Side-chain swaps in a nanobody modelled against FliS

The starting design was a 113-residue nanobody (VHH), modelled against a largely helical stretch of FliS, a flagellar export chaperone from Rickettsiales. All structures and binding effects described here were predicted by computation, and none was measured. Residues are numbered sequentially along each chain, without an antibody numbering scheme.

Target sequence: MNPLEKYKSTTAYTSSTQNQLIFIFDEILKLLYSAKKAMNEKNQESKFRILSRIIEVLYTLKMGVNQDFNQSSNQTIDIFYGATIYKLENINIKGEDPEELKPIIDAISEIRQALIKEVA

Starting nanobody: QVQLVESGGGLVQPGRSLRLSCAASGYTLSDYENAWYRQAPGKQRELVASIFSGGLILYADSVKGRFTISRDNGKNTVYLQMNSLKPEDTAVYYCNVGLNDYWGQGTQVTVSS

Modelled complex:
Amino acid sequence: MNPLEKYKSTTAYTSSTQNQLIFIFDEILKLLYSAKKAMNEKNQESKFRILSRIIEVLYTLKMGVNQDFNQSSNQTIDIFYGATIYKLENINIKGEDPEELKPIIDAISEIRQALIKEVA
Amino acid sequence: QVQLVESGGGLVQPGRSLRLSCAASGYTLSDYENAWYRQAPGKQRELVASIFSGGLILYADSVKGRFTISRDNGKNTVYLQMNSLKPEDTAVYYCNVGLNDYWGQGTQVTVSS
């Protein structure tokens, strides 16, 4: 079972859920770096496929944000998911500059580190 | 120890401006996401604005175009510039080291005739 499918089947905030979320964030980071590479190479087919996959994953995560994060952070993360989806949709349609992905990469890395600290 | 101290709140008339400050100690503010939340009487605490360590900025829809979050790394301070204030903006405003769940004591903002 891939991590996103296992994540969708979990209904409660738990340490197991947070470990799944950390793994999904790792996969998003790998995809973002691959999208950046595709943009550098002007490979529009790969860019579209990769960004569309990231957008799908982010929509799924947004639906679970209240289960994944506590009240003190879930609103920030919910707005982050929505803003990132919107930005990635724009990049997917008309983005040419791979550096547009860097603020997103940095923010996802920061959220991932905070999740790691909570589990530890 | 992480400490966050908010200041700059007060009583103002609608349409006026205020600037909130959040002075941080015990950590380097620019290494972490920092946010402003607010809580009105009888309501849940809600996000106002956030700035991530890499510079990504987020706003709640209710404040977009009126509020601006910024930081001064030399002073280890985060700001919230609040323009065109409305009675609905009345709340205690809290500074937060976002995802690490550290909070300041809050500063009252009251927007009233």
């Amino acid at each position: 079972m891939n991590p996103l499918e296992k994540y969708k089947s979990t209904t409660a905030y738990t340490s197991s859920t947070q470990n799944q979320l950390i793994f999904i964030f790792d996969e998003i980071l790998k995809l973002l770096y691959s999208a950046k590479k595709a943009m550098n190479e002007k490979n529009q087919e790969s860019k579209f496929r990769i960004l569309s996959r990231i957008i799908e994953v982010l929509y799924t995560l947004k639906m679970g944000v209240n289960q994944d994060f506590n009240q003190s952070s879930n609103q920030t993360i919910d707005i982050f998911y929505g803003a990132t989806i919107y930005k990635l949709e724009n990049i997917n349609i008309k983005g040419e500059d791979p550096e547009e992905l860097k603020p997103i990469i940095d923010a996802i890395s920061e959220i991932r580190q905070a999740l790691i600290k909570e589990v530890a | 120890q992480v400490q966050l101290v908010e200041s700059g709140g007060g009583l103002v008339q609608p349409g006026r401006s205020l600037r909130l400050s959040c002075a941080a100690s015990g950590y380097t503010l620019s290494d972490y996401e920092n946010a402003w939340y607010r809580q009105a009487p009888g309501k849940q605490r809600e996000l106002v604005a956030s700035i991530f360590s890499g510079g990504l900025i987020l706003y709640a829809d209710s404040v977009k175009g009126r509020f601006t979050i910024s930081r001064d790394n030399g002073k280890n301070t985060v700001y919230l510039q609040m323009n065109s204030l409305k009675p609905e903006d009345t709340a205690v405003y809290y500074c937060n080291v976002g995802l690490n769940d550290y909070w300041g004591q809050g500063t009252q903002v009251t927007v009233s005739s």

The nanobody lay across two helical segments of the target. Its framework residues Tyr37, Arg45 and Leu47 met the stretch from Ser72 to Ile79. In CDR2, Phe52 rested against the target's Phe80, Ala107, Glu110 and Ile111, with Leu56 and Leu58 also leaning on Phe80. The binder's Ser53 and the backbone of its Glu33 hydrogen-bonded to Glu110, and Leu99 in CDR3 touched Ile111. A script chose the swaps, and each candidate was built on and compared with the working design, the best one up to that point.

The first candidate changed serine 50 to arginine in CDR2, and its predicted binding was much weaker than that of the starting design. The binder's Ser50 had only grazed the target's Thr76, and with arginine the model could not place the nanobody reliably. A long, charged side chain probably had too little room there. Serine stayed.

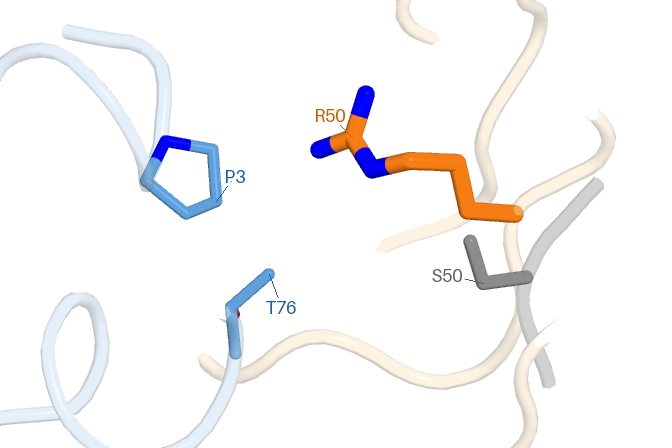
Serine 50 to arginine near the target's Pro3 and Thr76, with the old side chain in gray, the new one in orange and target residues in blue. The close-ups each come from a single predicted structure, whose polar contacts are dashed; the discussion ignores those that don't recur across predictions.

With aspartate 31 to glutamate and tyrosine 32 to glycine, the next candidate was predicted to come out behind the working design. Both original CDR1 residues had just brushed the target's Glu110, and the new complex had no dependable pose. Such light contacts did not explain the loss, though glycine may have loosened the loop. Neither swap was kept.

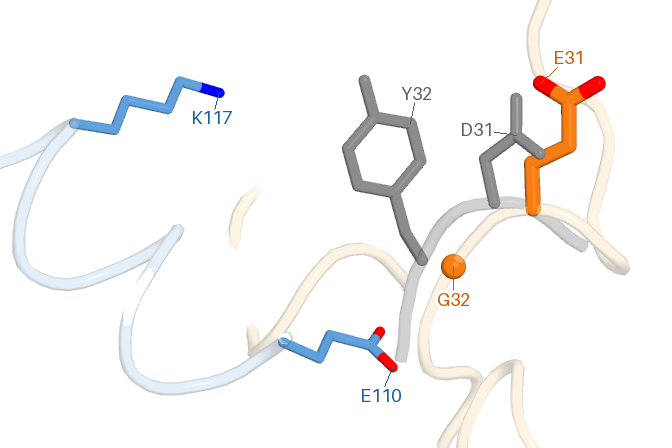
Aspartate 31 to glutamate and tyrosine 32 to glycine, with the target's Glu110 and Lys117.

Given tyrosine 32 to arginine, glutamate 33 to glutamine, asparagine 100 to proline and aspartate 101 to glycine, the nanobody was expected to fall far short of the working design. Of these binder residues, only Glu33 had made a firm contact, through its backbone to the target's Glu110. No trustworthy arrangement emerged afterwards. Adjacent proline and glycine could have reshaped CDR3, but no single swap could be blamed, and all were dropped.

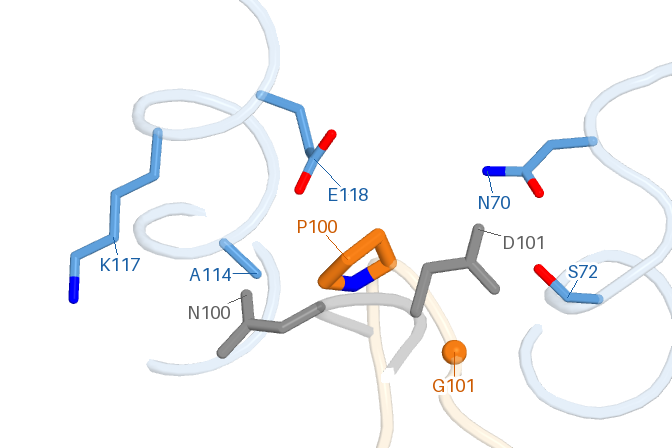
Asparagine 100 to proline and aspartate 101 to glycine, with the target's Asn70, Ser72, Ala114, Lys117 and Glu118.

With phenylalanine 52 to glycine and leucine 99 to isoleucine, the binder was predicted to hold the target less avidly. Its Phe52 ring had bridged the target's Phe80 on one helix and Ala107, Glu110 and Ile111 on the other, while Leu99 had rested on Ile111. The candidate's position was uncertain. Removing the ring seemed the likelier cause, although the swaps were not separated, and the working design stood.

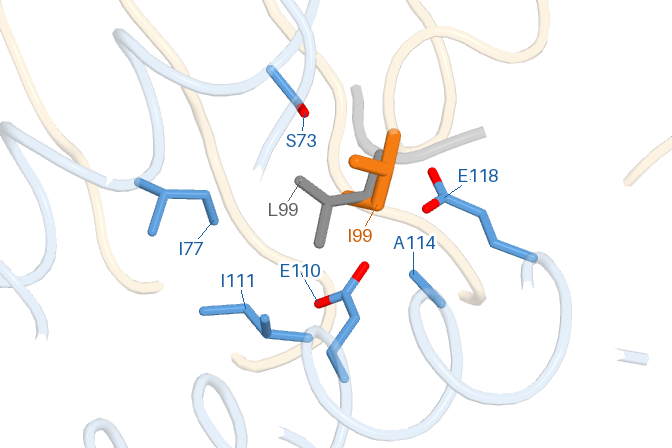
Leucine 99 to isoleucine, laid onto the earlier design's pose, with target residues including Ile77, Glu110, Ile111 and Ala114.

When serine 53 to phenylalanine was introduced, the modelled complex was far weaker. The binder's Ser53 had hydrogen-bonded to the target's Glu110 through both backbone and hydroxyl, whereas the candidate found no convincing placement. Phenylalanine has no hydroxyl, and its bulk probably crowded the carboxylate as well. Serine was retained.

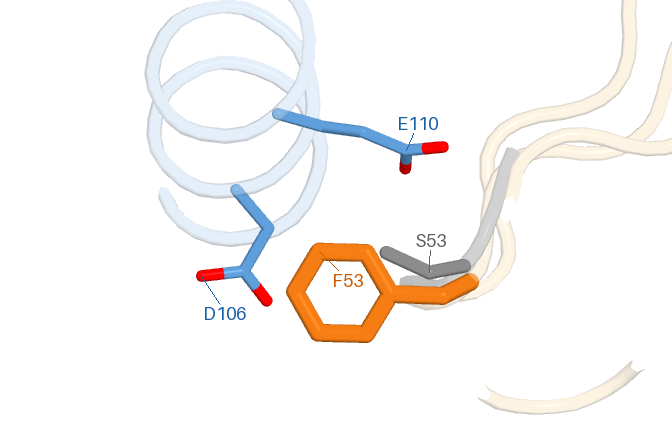
Serine 53 to phenylalanine beside the target's Asp106 and Glu110.

Once the binder acquired leucine 56 to tyrosine, the complex was predicted to be more stable. Leucine had reached only the target's Phe80. Tyrosine kept that contact, extended to Lys87, Pro103 and Ala107, and hydrogen-bonded to the side chain and backbone of Thr84. A ring with a polar tip apparently suited this spot, covering nonpolar surface on both helices while finding partners for its hydroxyl. This candidate became the working design.

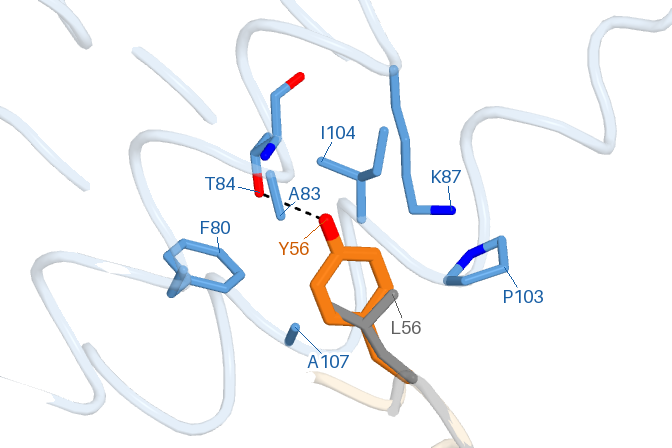
Leucine 56 to tyrosine among target residues including Phe80, Thr84, Lys87, Pro103 and Ala107.

The next candidate carried tyrosine 32 to histidine and leucine 99 to phenylalanine, and its computed binding was stronger than that of the working design. The binder's His32 skimmed the target's Glu110 much as tyrosine had. Leu99 had touched Ile111 and, in this working design, made a backbone hydrogen bond to Ser73. Phe99 lacked that bond but spread across the target's Thr76, Glu110, Ile111 and Ala114. The broader packing was a plausible source of the gain, though neither swap was tested alone. Both were carried forward.

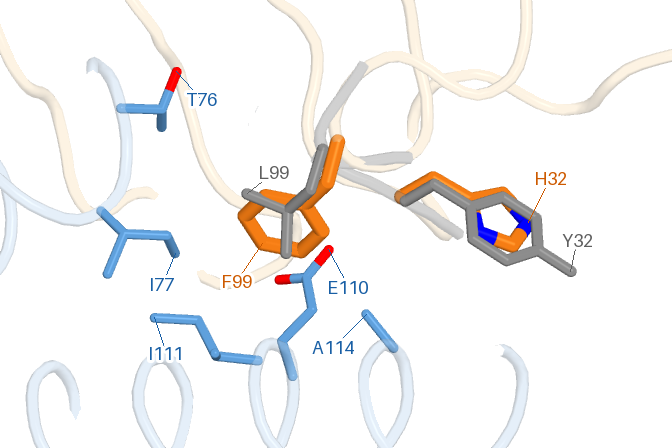
Leucine 99 to phenylalanine and tyrosine 32 to histidine, with the target's Thr76, Ile77, Glu110, Ile111 and Ala114.

Aspartate 101 to lysine, tested alone, came out about level with the working design in the prediction. Neither side chain made lasting contact with the target, which probably explained why reversing the charge at this CDR3 position mattered so little. The swap was not adopted.

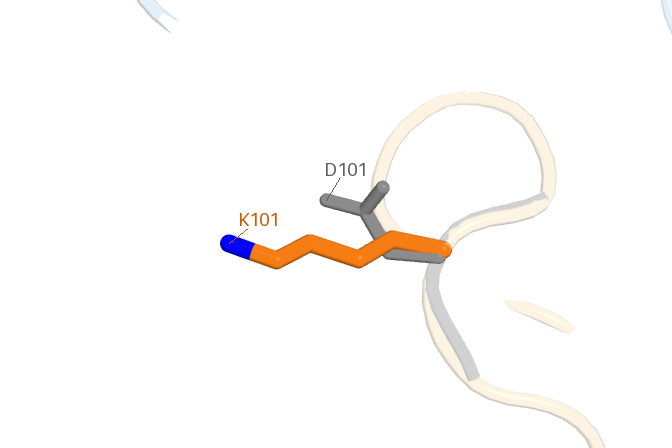
Aspartate 101 to lysine, with no target residue close enough to be drawn.

Given tyrosine 56 to serine and asparagine 100 to valine, the candidate was expected to bind far less well than the working design. The binder's Asn100 had been only marginally in touch with the target's Ser72 and Ser73, whereas Tyr56 had been deeply engaged. The model settled on no reliable complex. Serine kept a hydroxyl but was probably too short to reach Thr84 or replace the ring's packing. Both swaps were discarded.

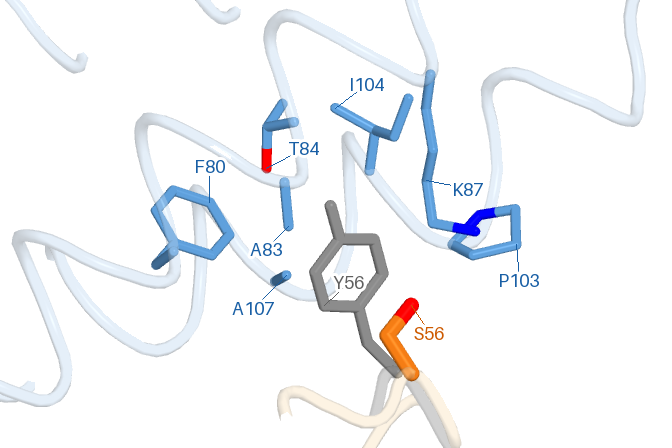
Tyrosine 56 to serine, laid onto the earlier design's pose, with target residues including Phe80, Thr84, Lys87 and Pro103.

With serine 53 to threonine and leucine 58 to glutamate, the binder was predicted to bind much less avidly. Its Thr53 preserved the hydrogen bonds to the target's Glu110 and added some packing there. Glu58 lay against Ile79 and Phe80 as leucine had, and both it and Tyr56 gained a hydrogen bond to the Phe80 backbone. These contacts did not account for the loss. One possibility was the cost of stripping water from a carboxylate beside nonpolar residues, though threonine could also have contributed. The pair was set aside.

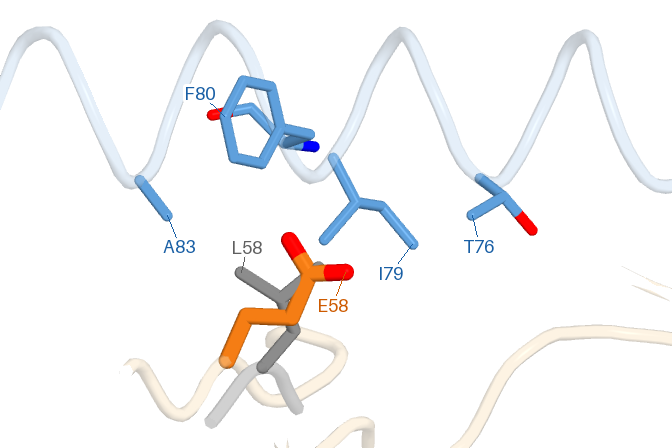
Leucine 58 to glutamate beside the target's Thr76, Ile79, Phe80 and Ala83.

When leucine 29 to valine, glutamate 33 to arginine, leucine 58 to alanine and aspartate 101 to lysine were introduced together, the modelled complex was tighter. Binder positions 29 and 101 stayed clear of the target. Arg33 kept the backbone bond to the target's Glu110 and put a positive charge near it in place of a negative one, though no salt bridge was seen. Ala58 gave up leucine's packing on Ile79 and Phe80 and only brushed Ile79 and Ala83.

Elsewhere, the binder's Tyr56 gained a hydrogen bond to the Phe80 backbone, its Ile57 backbone bonded to Lys87, and its Gln44 met Asn70, while Arg45 lost its backbone bond to Gln75. A smaller residue at 58 may have let CDR2 settle closer, but the credit belonged to the set, and all four swaps entered the working design.

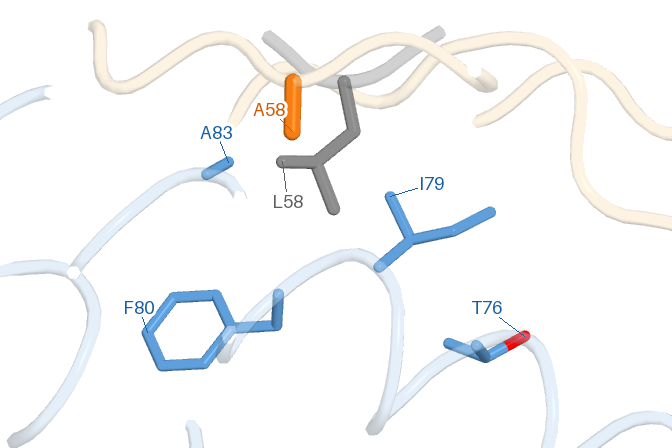
Leucine 58 to alanine beside the target's Thr76, Ile79, Phe80 and Ala83.

After the binder acquired serine 53 to glutamate and tyrosine 56 to valine, the complex was computed to be much less stable, and its geometry was unresolved. Glutamate would have placed a negative charge beside the target's Glu110, where serine had been hydrogen-bonding. Valine could neither bond to Thr84 nor easily span a patch that by now included Ile104. Either might have been enough, and neither was kept.

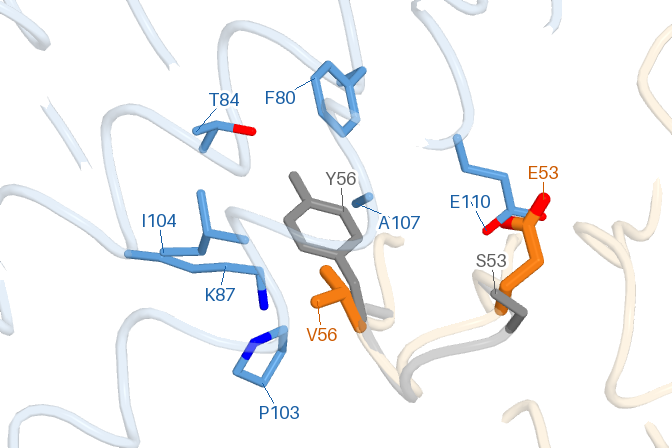
Tyrosine 56 to valine and serine 53 to glutamate, laid onto the earlier design's pose, with target residues including Phe80, Thr84, Ile104 and Glu110.

Another candidate combined serine 53 to tyrosine, tyrosine 56 to threonine, isoleucine 57 to threonine and tyrosine 59 to arginine, and its predicted binding was far weaker than that of the working design. No credible pose was found. The binder's Ile57 had bonded to the target's Lys87 through its backbone, and Tyr59 had only skirted Ile79, so suspicion fell mainly on the added bulk at 53 and the missing ring at 56. The working design was unchanged.

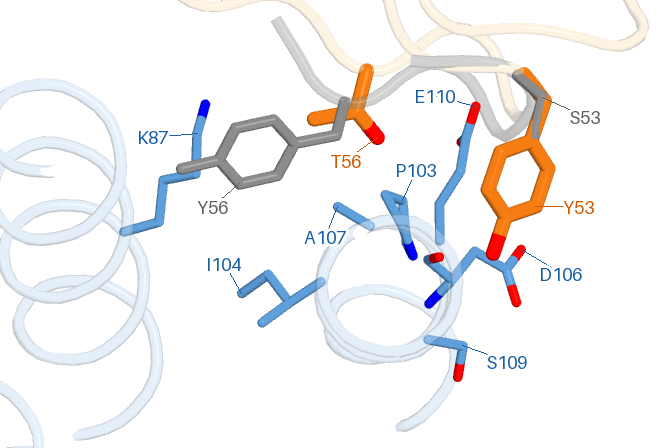
Tyrosine 56 to threonine and serine 53 to tyrosine, laid onto the earlier design's pose, with target residues including Lys87, Pro103, Asp106 and Glu110.

With alanine 58 to isoleucine and phenylalanine 99 to valine, the candidate was predicted to finish behind the working design. The binder's Ile58 pressed on the target's Ile79, Phe80 and Ala83 more fully than alanine had, but the bonds from Tyr56 to the Phe80 backbone and from Ile57 to Lys87 disappeared. That fitted the idea that bulk at 58 held CDR2 away. Val99 also reached only Ala114, giving up Glu110 and Ile111, so either swap could have been responsible. Neither was retained.

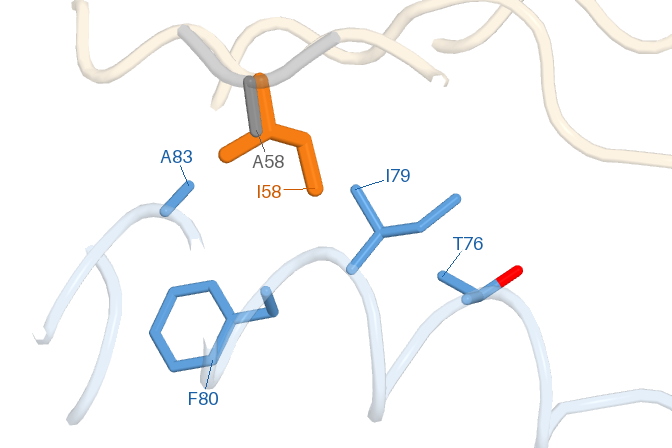
Alanine 58 to isoleucine beside the target's Thr76, Ile79, Phe80 and Ala83.

Given serine 53 to valine, glycine 54 to asparagine, isoleucine 57 to tryptophan and phenylalanine 99 to valine, the nanobody was expected to trail the working design by a wide margin. It could not be positioned with any assurance. The swaps removed the hydroxyl facing the target's Glu110, shrank the side chain covering Ile111, and added bulk both at binder position 54, close to Pro103 and Asp106, and at 57, by Lys87. Their effects could not be separated, and all were dropped.

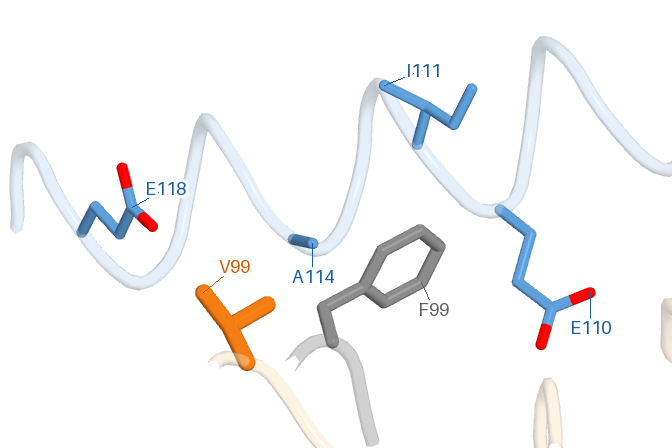
Phenylalanine 99 to valine, laid onto the earlier design's pose, with the target's Glu110, Ile111, Ala114 and Glu118.

With aspartate 31 to lysine, arginine 33 to proline, tyrosine 56 to arginine and phenylalanine 99 to leucine, the binder was predicted to bind far less avidly, and its placement was again in doubt. Its Asp31 had made only glancing contact with the target's Glu110. Proline lacks the backbone NH that position 33 probably offered that residue, arginine would have brought positive charge near the target's Lys87, and leucine had covered less surface than phenylalanine before. Several causes were thus possible, and none of the swaps was kept.

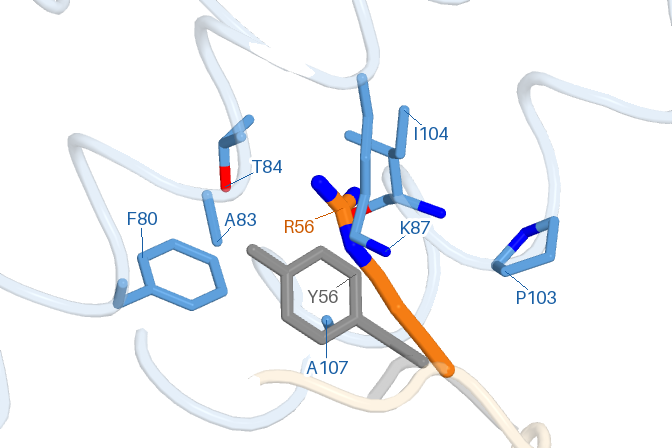
Tyrosine 56 to arginine, laid onto the earlier design's pose, with target residues including Phe80, Thr84, Lys87 and Pro103.

The best design overall carried Val29, His32, Arg33, Tyr56, Ala58, Phe99 and Lys101 in place of the starting residues. It was predicted to bind far better than the starting design, and its interface was modelled with confidence.

Final nanobody: QVQLVESGGGLVQPGRSLRLSCAASGYTVSDHRNAWYRQAPGKQRELVASIFSGGYIAYADSVKGRFTISRDNGKNTVYLQMNSLKPEDTAVYYCNVGFNKYWGQGTQVTVSS

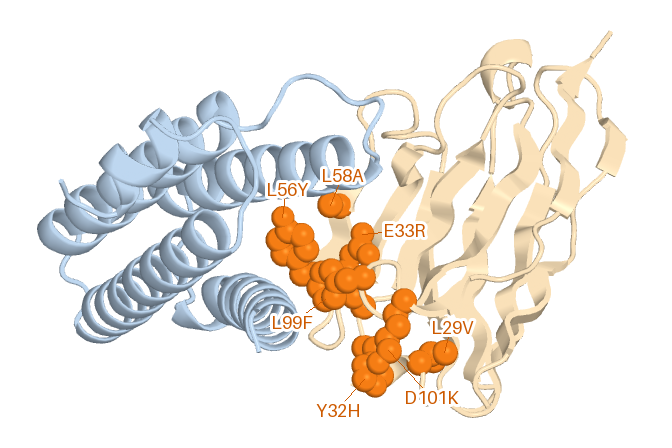
The whole final complex, with the target in pale blue, the binder in pale orange and the side chains that differ from the start as orange spheres.

For this target, the predictions favored aromatic side chains on the nonpolar surface spanning the two helices: binder Phe52 over Phe80, Ala107 and Ile111, Tyr56 with its hydroxyl at Thr84, and Phe99 by Ile111 and Ala114. Of these, only Tyr56 was tested alone. They also favored a small hydrogen-bonding serine at 53 and an available backbone at 33, both facing the target's Glu110. Alanine at 58 and arginine at 33 fared well as part of a set, while the charge at 101 mattered little. The framework's Tyr37, Gln44 and Leu47 held the edge from Asn70 to Ile79 and were never varied. The predictions argued against arginine at 50 and phenylalanine at 53 and, less directly because other swaps came along, against any other replacement of Ser53, a carboxylate or added bulk at 58, and the loss of the ring at 52, 56 or 99.